An antibody against this site had to satisfy an acidic helical face while also covering the exposed nonpolar side chains and loop backbone beside it. The target was a hemerythrin-like domain-containing protein from Candidatus Campbellbacteria, or possibly one domain of it.

Target sequence: MMLIKWKEEYSVNVKEIDEQHQHLISMINQLYKNISNVSLDEILLAQTLDELIEFAKNHFGTEEKYFDKFGYPEAEHHKSIHRLFTEKISLFKEGYKNKKVKISFDLIDFLEDWFLNHLASEDKKYTKFFNEHGLY

Starting antibody Fv, heavy and light variable domains: VH: EVKLEESGGGLVQPGGSMKLSCVASGFTLSNYTMNWVRQSPEKGLEWVAEIARKADGSGTHYAESVKGRFTISRDDSKSSVYLQMNNLRPEDTGIYYCTRRLAKTLLYWGQGTLVTVSA VL: DIVLTQSPASLAVSLGQRATISCRASESLFDDNIYFLNWFQQKPGQPPKLLIYSAARLVSGVPARFSGSGSGTDFSLNIHPMEEDDIAMYFCQQNLKLPYTFGGGTKLEIK

Predicted structure:
């Protein structure tokens, strides 16, 4: 069962970035399946979250590298959105490591909302700019 | 903070019509499947209708008891979900809740709006 | 449609004691290693509030005195120790297939 199904409307018309977005979606779907499983595996759940966080940082790095390479006019705004996400998830991860919070529906709800909104609005804004600079 | 606010309920005679509204805040409505659930003393809690999120085509599903009479719709630009209810019957009486679904779980509920269908 | 039968319809429990509410489904709620059975609490004048999902998973912020168990068609909600704050209606709900259906409810009171 998938929490998020990839749709063509999510595409930013850049193959490398679309593949990264699809992978992030698959990792969110895996978190949902892991937390809903009859045999809750807290180690697997935590490992899946850590892999998602690491991949998200690498994905942000990919986008920001192209922002700098092509001089994307909205680069600072977009980077600030990435920093806010990274700060929020880092605070959650610290709380989780200290056993003050648990991986739960609230985290999955946050990840789903953040990613779909970011993908559908902020990332769509650079499609034309990247394509004009020859990145597909 | 996720917030759902229903409105539009009231007293209506059998055979009448009514339109309920649900205004969402604290999240991007277009990303979520939304539901109406009603509650009455006689039948308890009863799922009424759902409308899928935009990415899933905004498809609709209805309980058999309301099919053909009720229409769920959404206006994502106004962060709103609607329930148009036609040919109302006394058994449609109840409190109508707007709910946001996370996968198949009804996690967030509004406070509800009362619909009374009485001669 | 999947029918959920709750028992008892009304239950009075002394403070500090155990309350147990049963829910029986007309068909199995198990699929893809998930139990599609949820428990809701409803206090007067409020909407239902999700307590437990997937039969036994507590929602964040729900007190540890709530627990869920069961398998297949037979499920239970336990409250121990019973507190005054737990006076409410309790509903089981299946989300395996449409139409989603609810149990008839159990009114929980202090004895």
């Amino acid at each position: 069962m998938m929490l998020i199904k990839w749709k063509e409307e999510y595409s930013v018309n850049v193959k490398e970035i679309d593949e990264q977005h699809q992978h992030l979606i698959s990792m969110i779907n895996q978190l949902y399946k892991n937390i809903s499983n009859v045999s809750l595996d807290e180690i697997l759940l935590a490992q899946t979250l850590d892999e998602l966080i690491e991949f998200a940082k690498n994905h942000f790095g990919t986008e920001e590298k192209y922002f700098d390479k092509f001089g994307y006019p909205e680069a600072e705004h977009h980077k600030s959105i990435h920093r806010l996400f990274t700060e929020k998830i880092s605070l959650f991860k610290e709380g989780y490591k200290n056993k003050k919070v648990k991986i739960s529906f609230d985290l999955i709800d946050f990840l789903e909302d953040w990613f779909l909104n970011h993908l559908a609005s902020e990332d769509k804004k650079y499609t034309k700019f990247f394509n004009e600079h020859g990145l597909y | 903070e996720v917030k759902l606010e229903e409105s539009g309920g009231g007293l209506v005679q059998p055979g009448g019509s009514m339109k309920l509204s649900c205004v969402a805040s604290g999240f991007t409505l277009s990303n979520y499947t939304m539901n109406w659930v009603r509650q009455s003393p006689e039948k308890g809690l009863e799922w009424v209708a759902e409308i899928a999120r935009k990415a899933d085509g905004s498809g609709t599903h209805y309980a058999e008891s309301v099919k053909g009479r009720f229409t769920i719709s959404r206006d994502d630009s106004k962060s709103s979900v609607y329930l148009q209810m036609n040919n109302l019957r006394p058994e449609d009486t109840g409190i109508y809740y707007c709910t946001r679904r996370l996968a198949k779980t009804l996690l967030y509920w509004g406070q509800g709006t009362l619909v009374t269908v009485s001669a | 449609d999947i029918v959920l039968t709750q028992s008892p319809a009304s239950l009075a429990v002394s403070l500090g004691q155990r309350a147990t509410i049963s829910c029986r489904a007309s068909e199995s709620l198990f699929d893809d290693n998930i139990y599609f059975l949820n428990w809701f609490q409803q206090k007067p004048g409020q909407p239902p509030k999700l307590l437990i999902y997937s039969a036994a998973r507590l929602v964040s912020g729900v007190p540890a005195r709530f627990s869920g168990s069961g398998s297949g068609t037979d499920f239970s909600l336990n409250i121990h120790p019973m507190e005054e704050d737990d006076i409410a209606m309790y509903f089981c709900q299946q989300n395996l297939k449409l139409p989603y259906t609810f149990g008839g409810g159990t009114k929980l009171e202090i004895k």

Numbering is sequential along each chain and follows no antibody scheme. All structures and outcomes came from a prediction model, not from measurement, and real binding may differ.

At the start, the heavy chain faced target Asp109, Glu112 and Asp113, while the light chain lay mainly along target Lys33 to Leu40. Both reached target Met1 and Phe105. Each candidate was made from the template, the best design up to that point.

## Candidate 1: light Tyr53→His

Light Tyr53, a framework residue, rested against target Phe105. Histidine, when placed in the template, shifted predicted binding favorably and was carried forward. It kept the Phe105 contact, while light Ser54 met target Ser36 and heavy Tyr108 lost its hydrogen bond to target Asp109. The smaller ring may have let the adjoining loop settle closer.

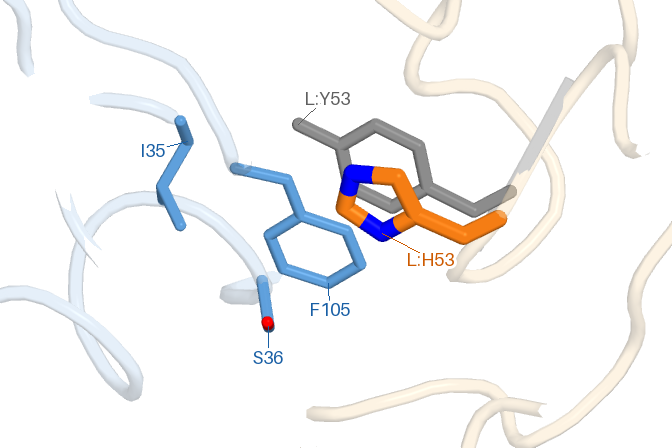
Light Tyr53→His near target Ile35, Ser36 and Phe105, with the old side chain gray, the new one orange and target residues blue. Throughout, dashed lines are the polar contacts of just the one model drawn; the text follows the consensus of the predictions, so the two can differ.

## Candidate 2: heavy Arg53→Leu + light Tyr35→Asn

Heavy Arg53, in CDR-H2, formed a salt bridge with target Glu112 and hydrogen-bonded to the target Leu3 backbone. Light Tyr35, in CDR-L1, lay against target Val38. Here the replacements sharply lowered predicted binding. The antibody could not be placed reliably on the target, so new contacts were unknown and neither replacement could be singled out.

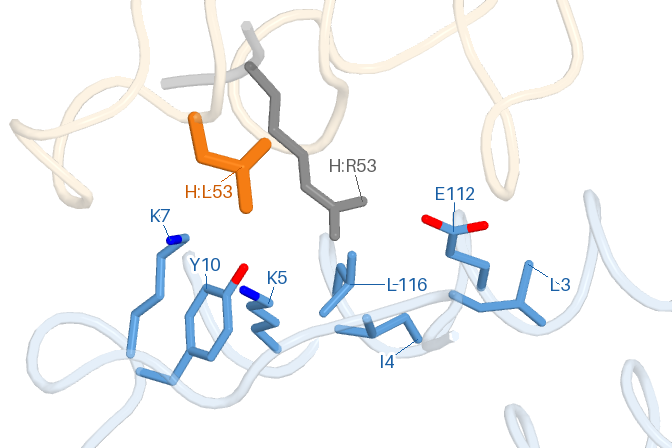
Heavy Arg53→Leu near target Leu3, Tyr10, Glu112 and Leu116.

## Candidate 3: heavy Tyr32→Arg

Heavy Tyr32, in CDR-H1, leaned on target Asp113. The arginine variant, modelled with the target, was seemingly a stronger binder and became the template. Arginine formed salt bridges with target Asp109 and Glu112 and hydrogen-bonded to the Asp109 backbone, while heavy Tyr108 regained its bond to Asp109. A positive charge probably suited these clustered carboxylates better than a neutral ring.

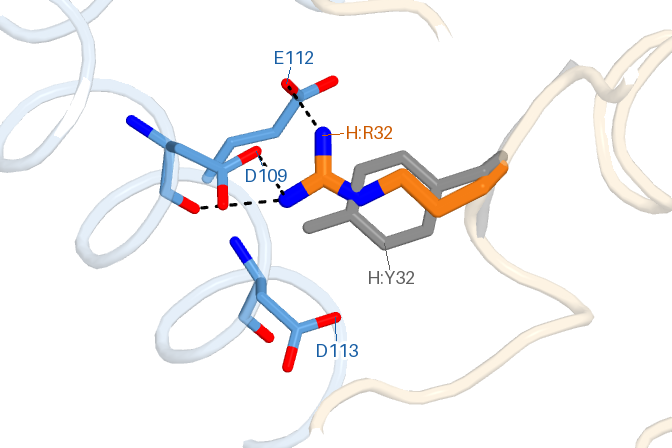
Heavy Tyr32→Arg near target Asp109, Glu112 and Asp113.

## Candidate 4: heavy Arg32→Lys

Heavy Arg32 bridged target Asp109 and Glu112. Lysine, when placed in the template, shifted predicted binding unfavorably. The salt bridges survived and other contacts appeared, but the Asp109 backbone bond was lost, as were hydrogen bonds from heavy Thr28 and Asn31 to target Asn117. Charge alone seemed insufficient, perhaps because arginine's broad guanidinium group could reach carboxylates and backbone together.

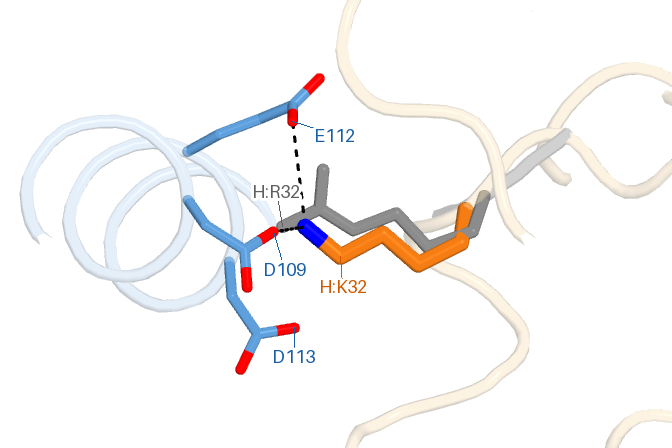
Heavy Arg32→Lys beside target Asp109, Glu112 and Asp113.

## Candidate 5: heavy Arg53→Trp + heavy Ala103→Trp

Heavy Arg53 engaged target Leu3 and Glu112, and heavy Ala103, in CDR-H3, touched target Tyr32. Here the pair greatly lowered predicted binding. Heavy Trp53 lay against target Tyr10 and Leu116, while heavy Trp103 covered target Met1 to Leu3 and Tyr32. Elsewhere, hydrogen bonds to target Met1, Asp106 and Asp109 disappeared, suggesting that the added bulk disturbed the polar fit.

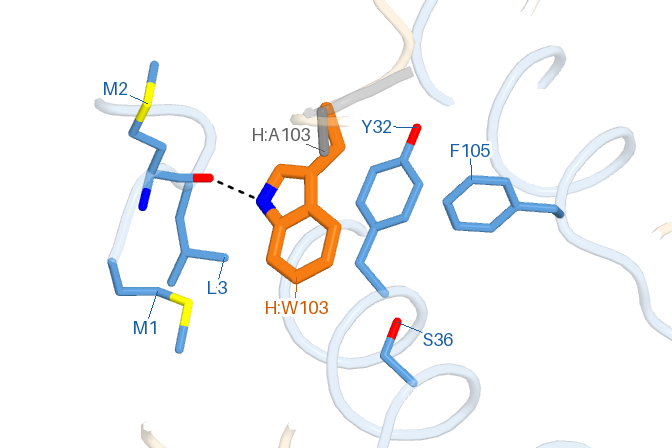
Heavy Ala103→Trp near target Met1, Met2, Leu3 and Tyr32.

## Candidate 6: light Arg57→Trp

Light Arg57, in CDR-L2, hydrogen-bonded to the backbone of target Ile35, Asn37 and Val38 and touched Leu40. The tryptophan variant was modelled as a weaker binder. Its ring contacted target Ser36, Val38 and Leu40 but kept only the Asn37 backbone bond, and light Ser60 lost its bond to target Asp106. The exposed backbone probably needed hydrogen-bond donors more than nonpolar cover.

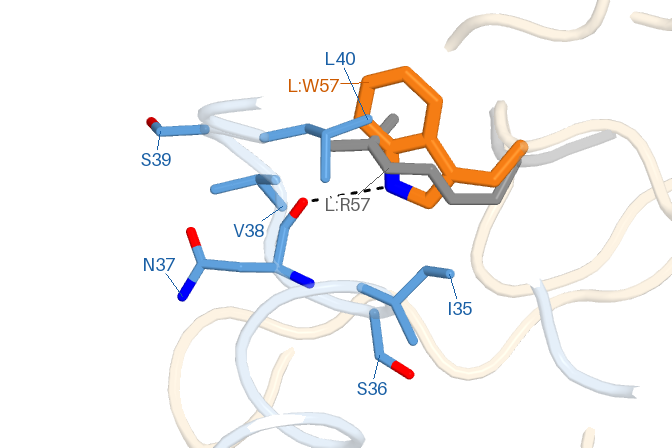
Light Arg57→Trp beside target Ile35 to Leu40.

## Candidate 7: heavy Thr28→Asn + light His53→Tyr

Heavy Thr28, in CDR-H1, hydrogen-bonded to target Asn117 and, through its own backbone, to target Asp113. Light His53 touched target Phe105. Together the replacements shifted predicted binding unfavorably. The Asn117 and Phe105 contacts persisted, but the Asp113 bond vanished, as did that between light Ser60 and target Asp106. Undoing the earlier histidine replacement may have contributed, though the effects were not separated.

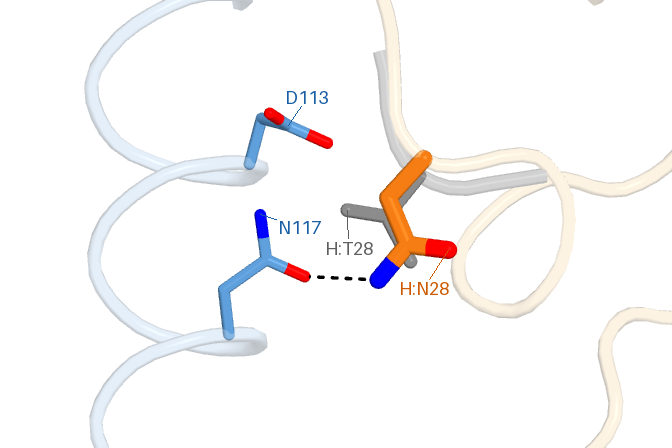
Heavy Thr28→Asn near target Asp113 and Asn117.

## Candidate 8: heavy Arg32→Ile + light Ser60→Arg

Heavy Arg32 paired with target Asp109 and Glu112, and light Ser60, in CDR-L2, hydrogen-bonded to target Asp106. Here the replacements lowered predicted binding by a wide margin. Light Arg60 gained a salt bridge with Asp106, but isoleucine found no lasting partner, and heavy Asn31 and Tyr108 lost hydrogen bonds. The new ion pair apparently did not offset the disrupted heavy-chain network.

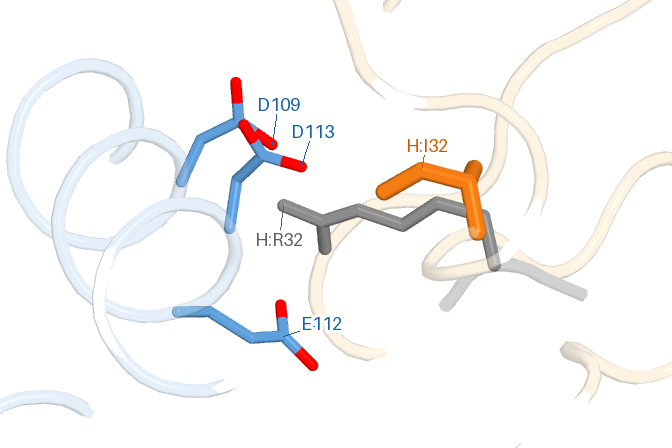
Heavy Arg32→Ile near target Asp109, Glu112 and Asp113.

## Candidate 9: heavy Arg53→Trp

Heavy Arg53, partner to target Glu112 and the Leu3 backbone, was now replaced alone. The modelled variant was seemingly a weaker binder. Tryptophan again met target Tyr10 and Leu116, probably a poor exchange for arginine's polar bonds. The loss was smaller than in candidate 5, implying that heavy Trp103 had added a cost there.

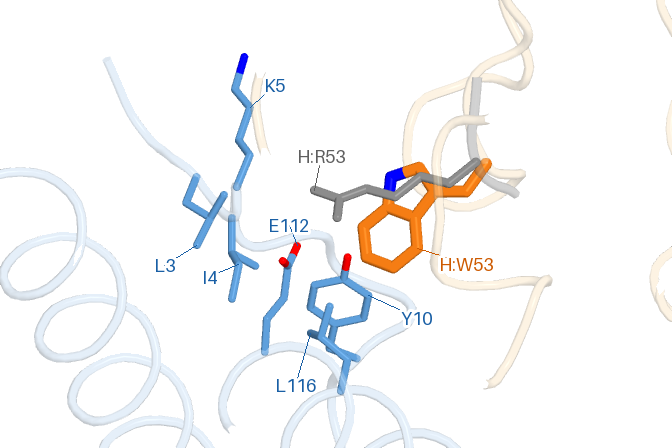
Heavy Arg53→Trp near target Leu3, Tyr10, Glu112 and Leu116.

## Candidate 10: heavy Ala103→Gly + light Ser60→Asp

Heavy Ala103 touched target Tyr32, and light Ser60 bonded to target Asp106. The pair, when placed in the template, shifted predicted binding favorably, and both were carried forward. Glycine only grazed target Leu3 and Tyr32. Aspartate hydrogen-bonded to target Ser104 and the Asp106 backbone, despite lying near Asp106's negative charge. These bonds, a more flexible CDR-H3, or both could have accounted for the gain.

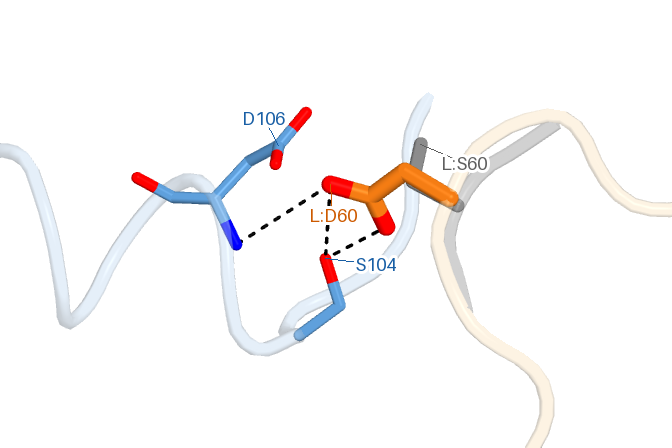
Light Ser60→Asp near target Ser104 and Asp106.

## Candidate 11: light Phe36→Trp

Light Phe36, in CDR-L1, rested on target Met1. Here tryptophan kept predicted binding about steady, and the template retained phenylalanine. The larger ring met the same methionine and nothing new, suggesting that either aromatic residue sufficed.

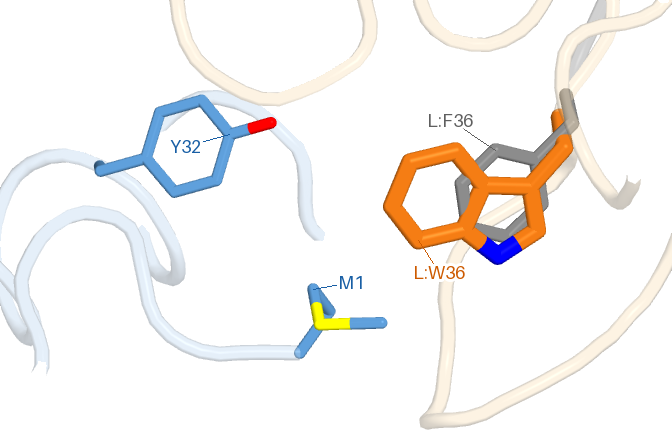
Light Phe36→Trp near target Met1 and Tyr32.

## Candidate 12: heavy Gly103→Thr

Heavy Gly103 made only glancing contact with target Leu3 and Tyr32. The threonine variant was modelled as a much weaker binder. Threonine pressed against target Tyr32, while heavy Tyr108 lost its bond to target Asp109 and light Asp60 its packing against target Asp106. Branching close to the backbone may have strained the loop.

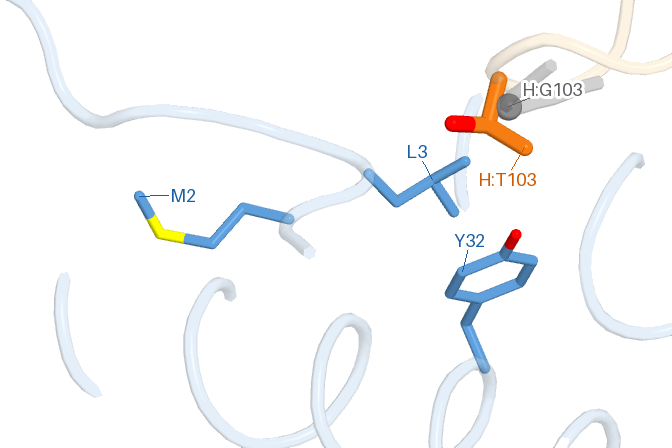
Heavy Gly103→Thr near target Met2, Leu3 and Tyr32.

## Candidate 13: heavy Gly103→Glu

Glutamate replaced the same glycine beside target Leu3 and Tyr32. It shifted predicted binding unfavorably, though less than threonine had. Its new contacts with target Met1 and Tyr32 did not explain the loss. Since the longer side chain cost less, loop conformation probably mattered more than size alone.

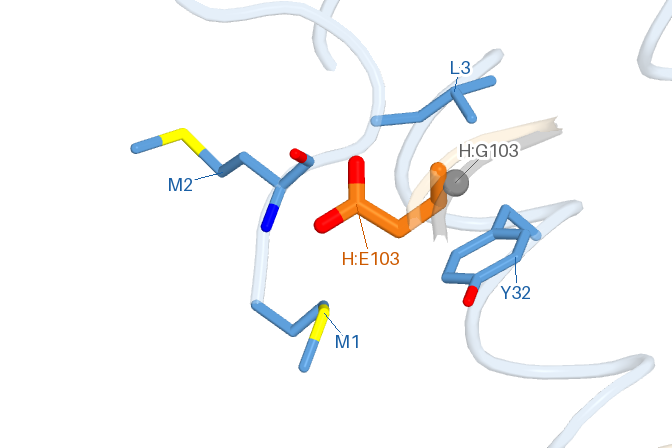
Heavy Gly103→Glu near target Met1, Met2, Leu3 and Tyr32.

## Candidate 14: heavy Arg32→Ala

Heavy Arg32 still spanned target Asp109 and Glu112. Here alanine lowered predicted binding. It made no persistent target contact, and light Asp60 lost its bond to target Ser104. New hydrogen bonds from heavy Asn31 to target Asp113 and heavy Tyr108 to target Asp106 apparently could not replace the arginine network.

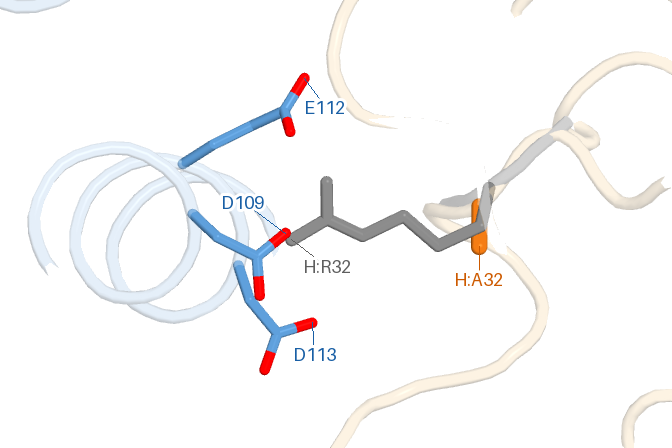
Heavy Arg32→Ala near target Asp109, Glu112 and Asp113.

## Candidate 15: heavy Asn31→Phe

Heavy Asn31, in CDR-H1, touched target Leu116 and hydrogen-bonded to target Asn117. The modelled phenylalanine variant was seemingly no different as a binder and was not adopted. Its ring covered target Leu116, Asn117 and Ala120, so added packing perhaps balanced the lost hydrogen bond.

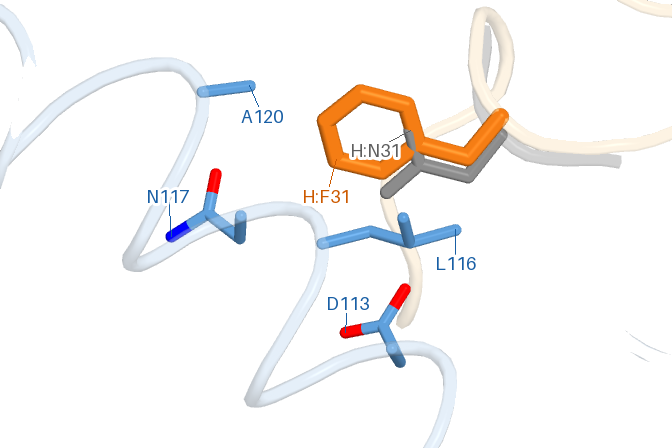
Heavy Asn31→Phe near target Leu116, Asn117 and Ala120.

## The resulting design

Candidate 10 was the best overall, with a confidently modelled interface and far better predicted binding than the start. It carried heavy Tyr32→Arg + heavy Ala103→Gly + light Tyr53→His + light Ser60→Asp.

Final sequence: VH: EVKLEESGGGLVQPGGSMKLSCVASGFTLSNRTMNWVRQSPEKGLEWVAEIARKADGSGTHYAESVKGRFTISRDDSKSSVYLQMNNLRPEDTGIYYCTRRLGKTLLYWGQGTLVTVSA VL: DIVLTQSPASLAVSLGQRATISCRASESLFDDNIYFLNWFQQKPGQPPKLLIHSAARLVDGVPARFSGSGSGTDFSLNIHPMEEDDIAMYFCQQNLKLPYTFGGGTKLEIK

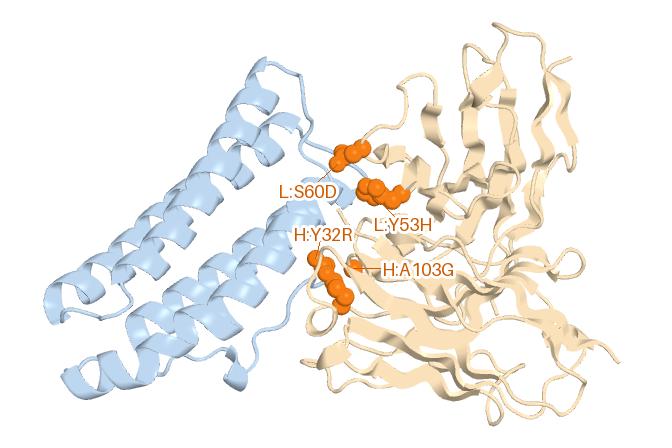
The final complex, with the target pale blue, the binder pale orange and side chains that differ from the start as orange spheres.

The predictions favored arginine where the target offered clustered carboxylates or exposed backbone: heavy position 32 for target Asp109 and Glu112, heavy 53 for target Glu112 and Leu3, and light 57 for the backbone around target Asn37. They preferred histidine to tyrosine at light 53, against target Phe105, and favored glycine at heavy 103 together with a hydrogen-bonding aspartate at light 60. Light 36 accepted either aromatic ring tried, and heavy 31 accepted asparagine or phenylalanine.

The predictions argued against replacing these arginines, even with lysine at heavy 32, and against branched or large side chains at heavy 103. Extra packing was not expected to compensate for losing the arginines' salt bridges and backbone hydrogen bonds.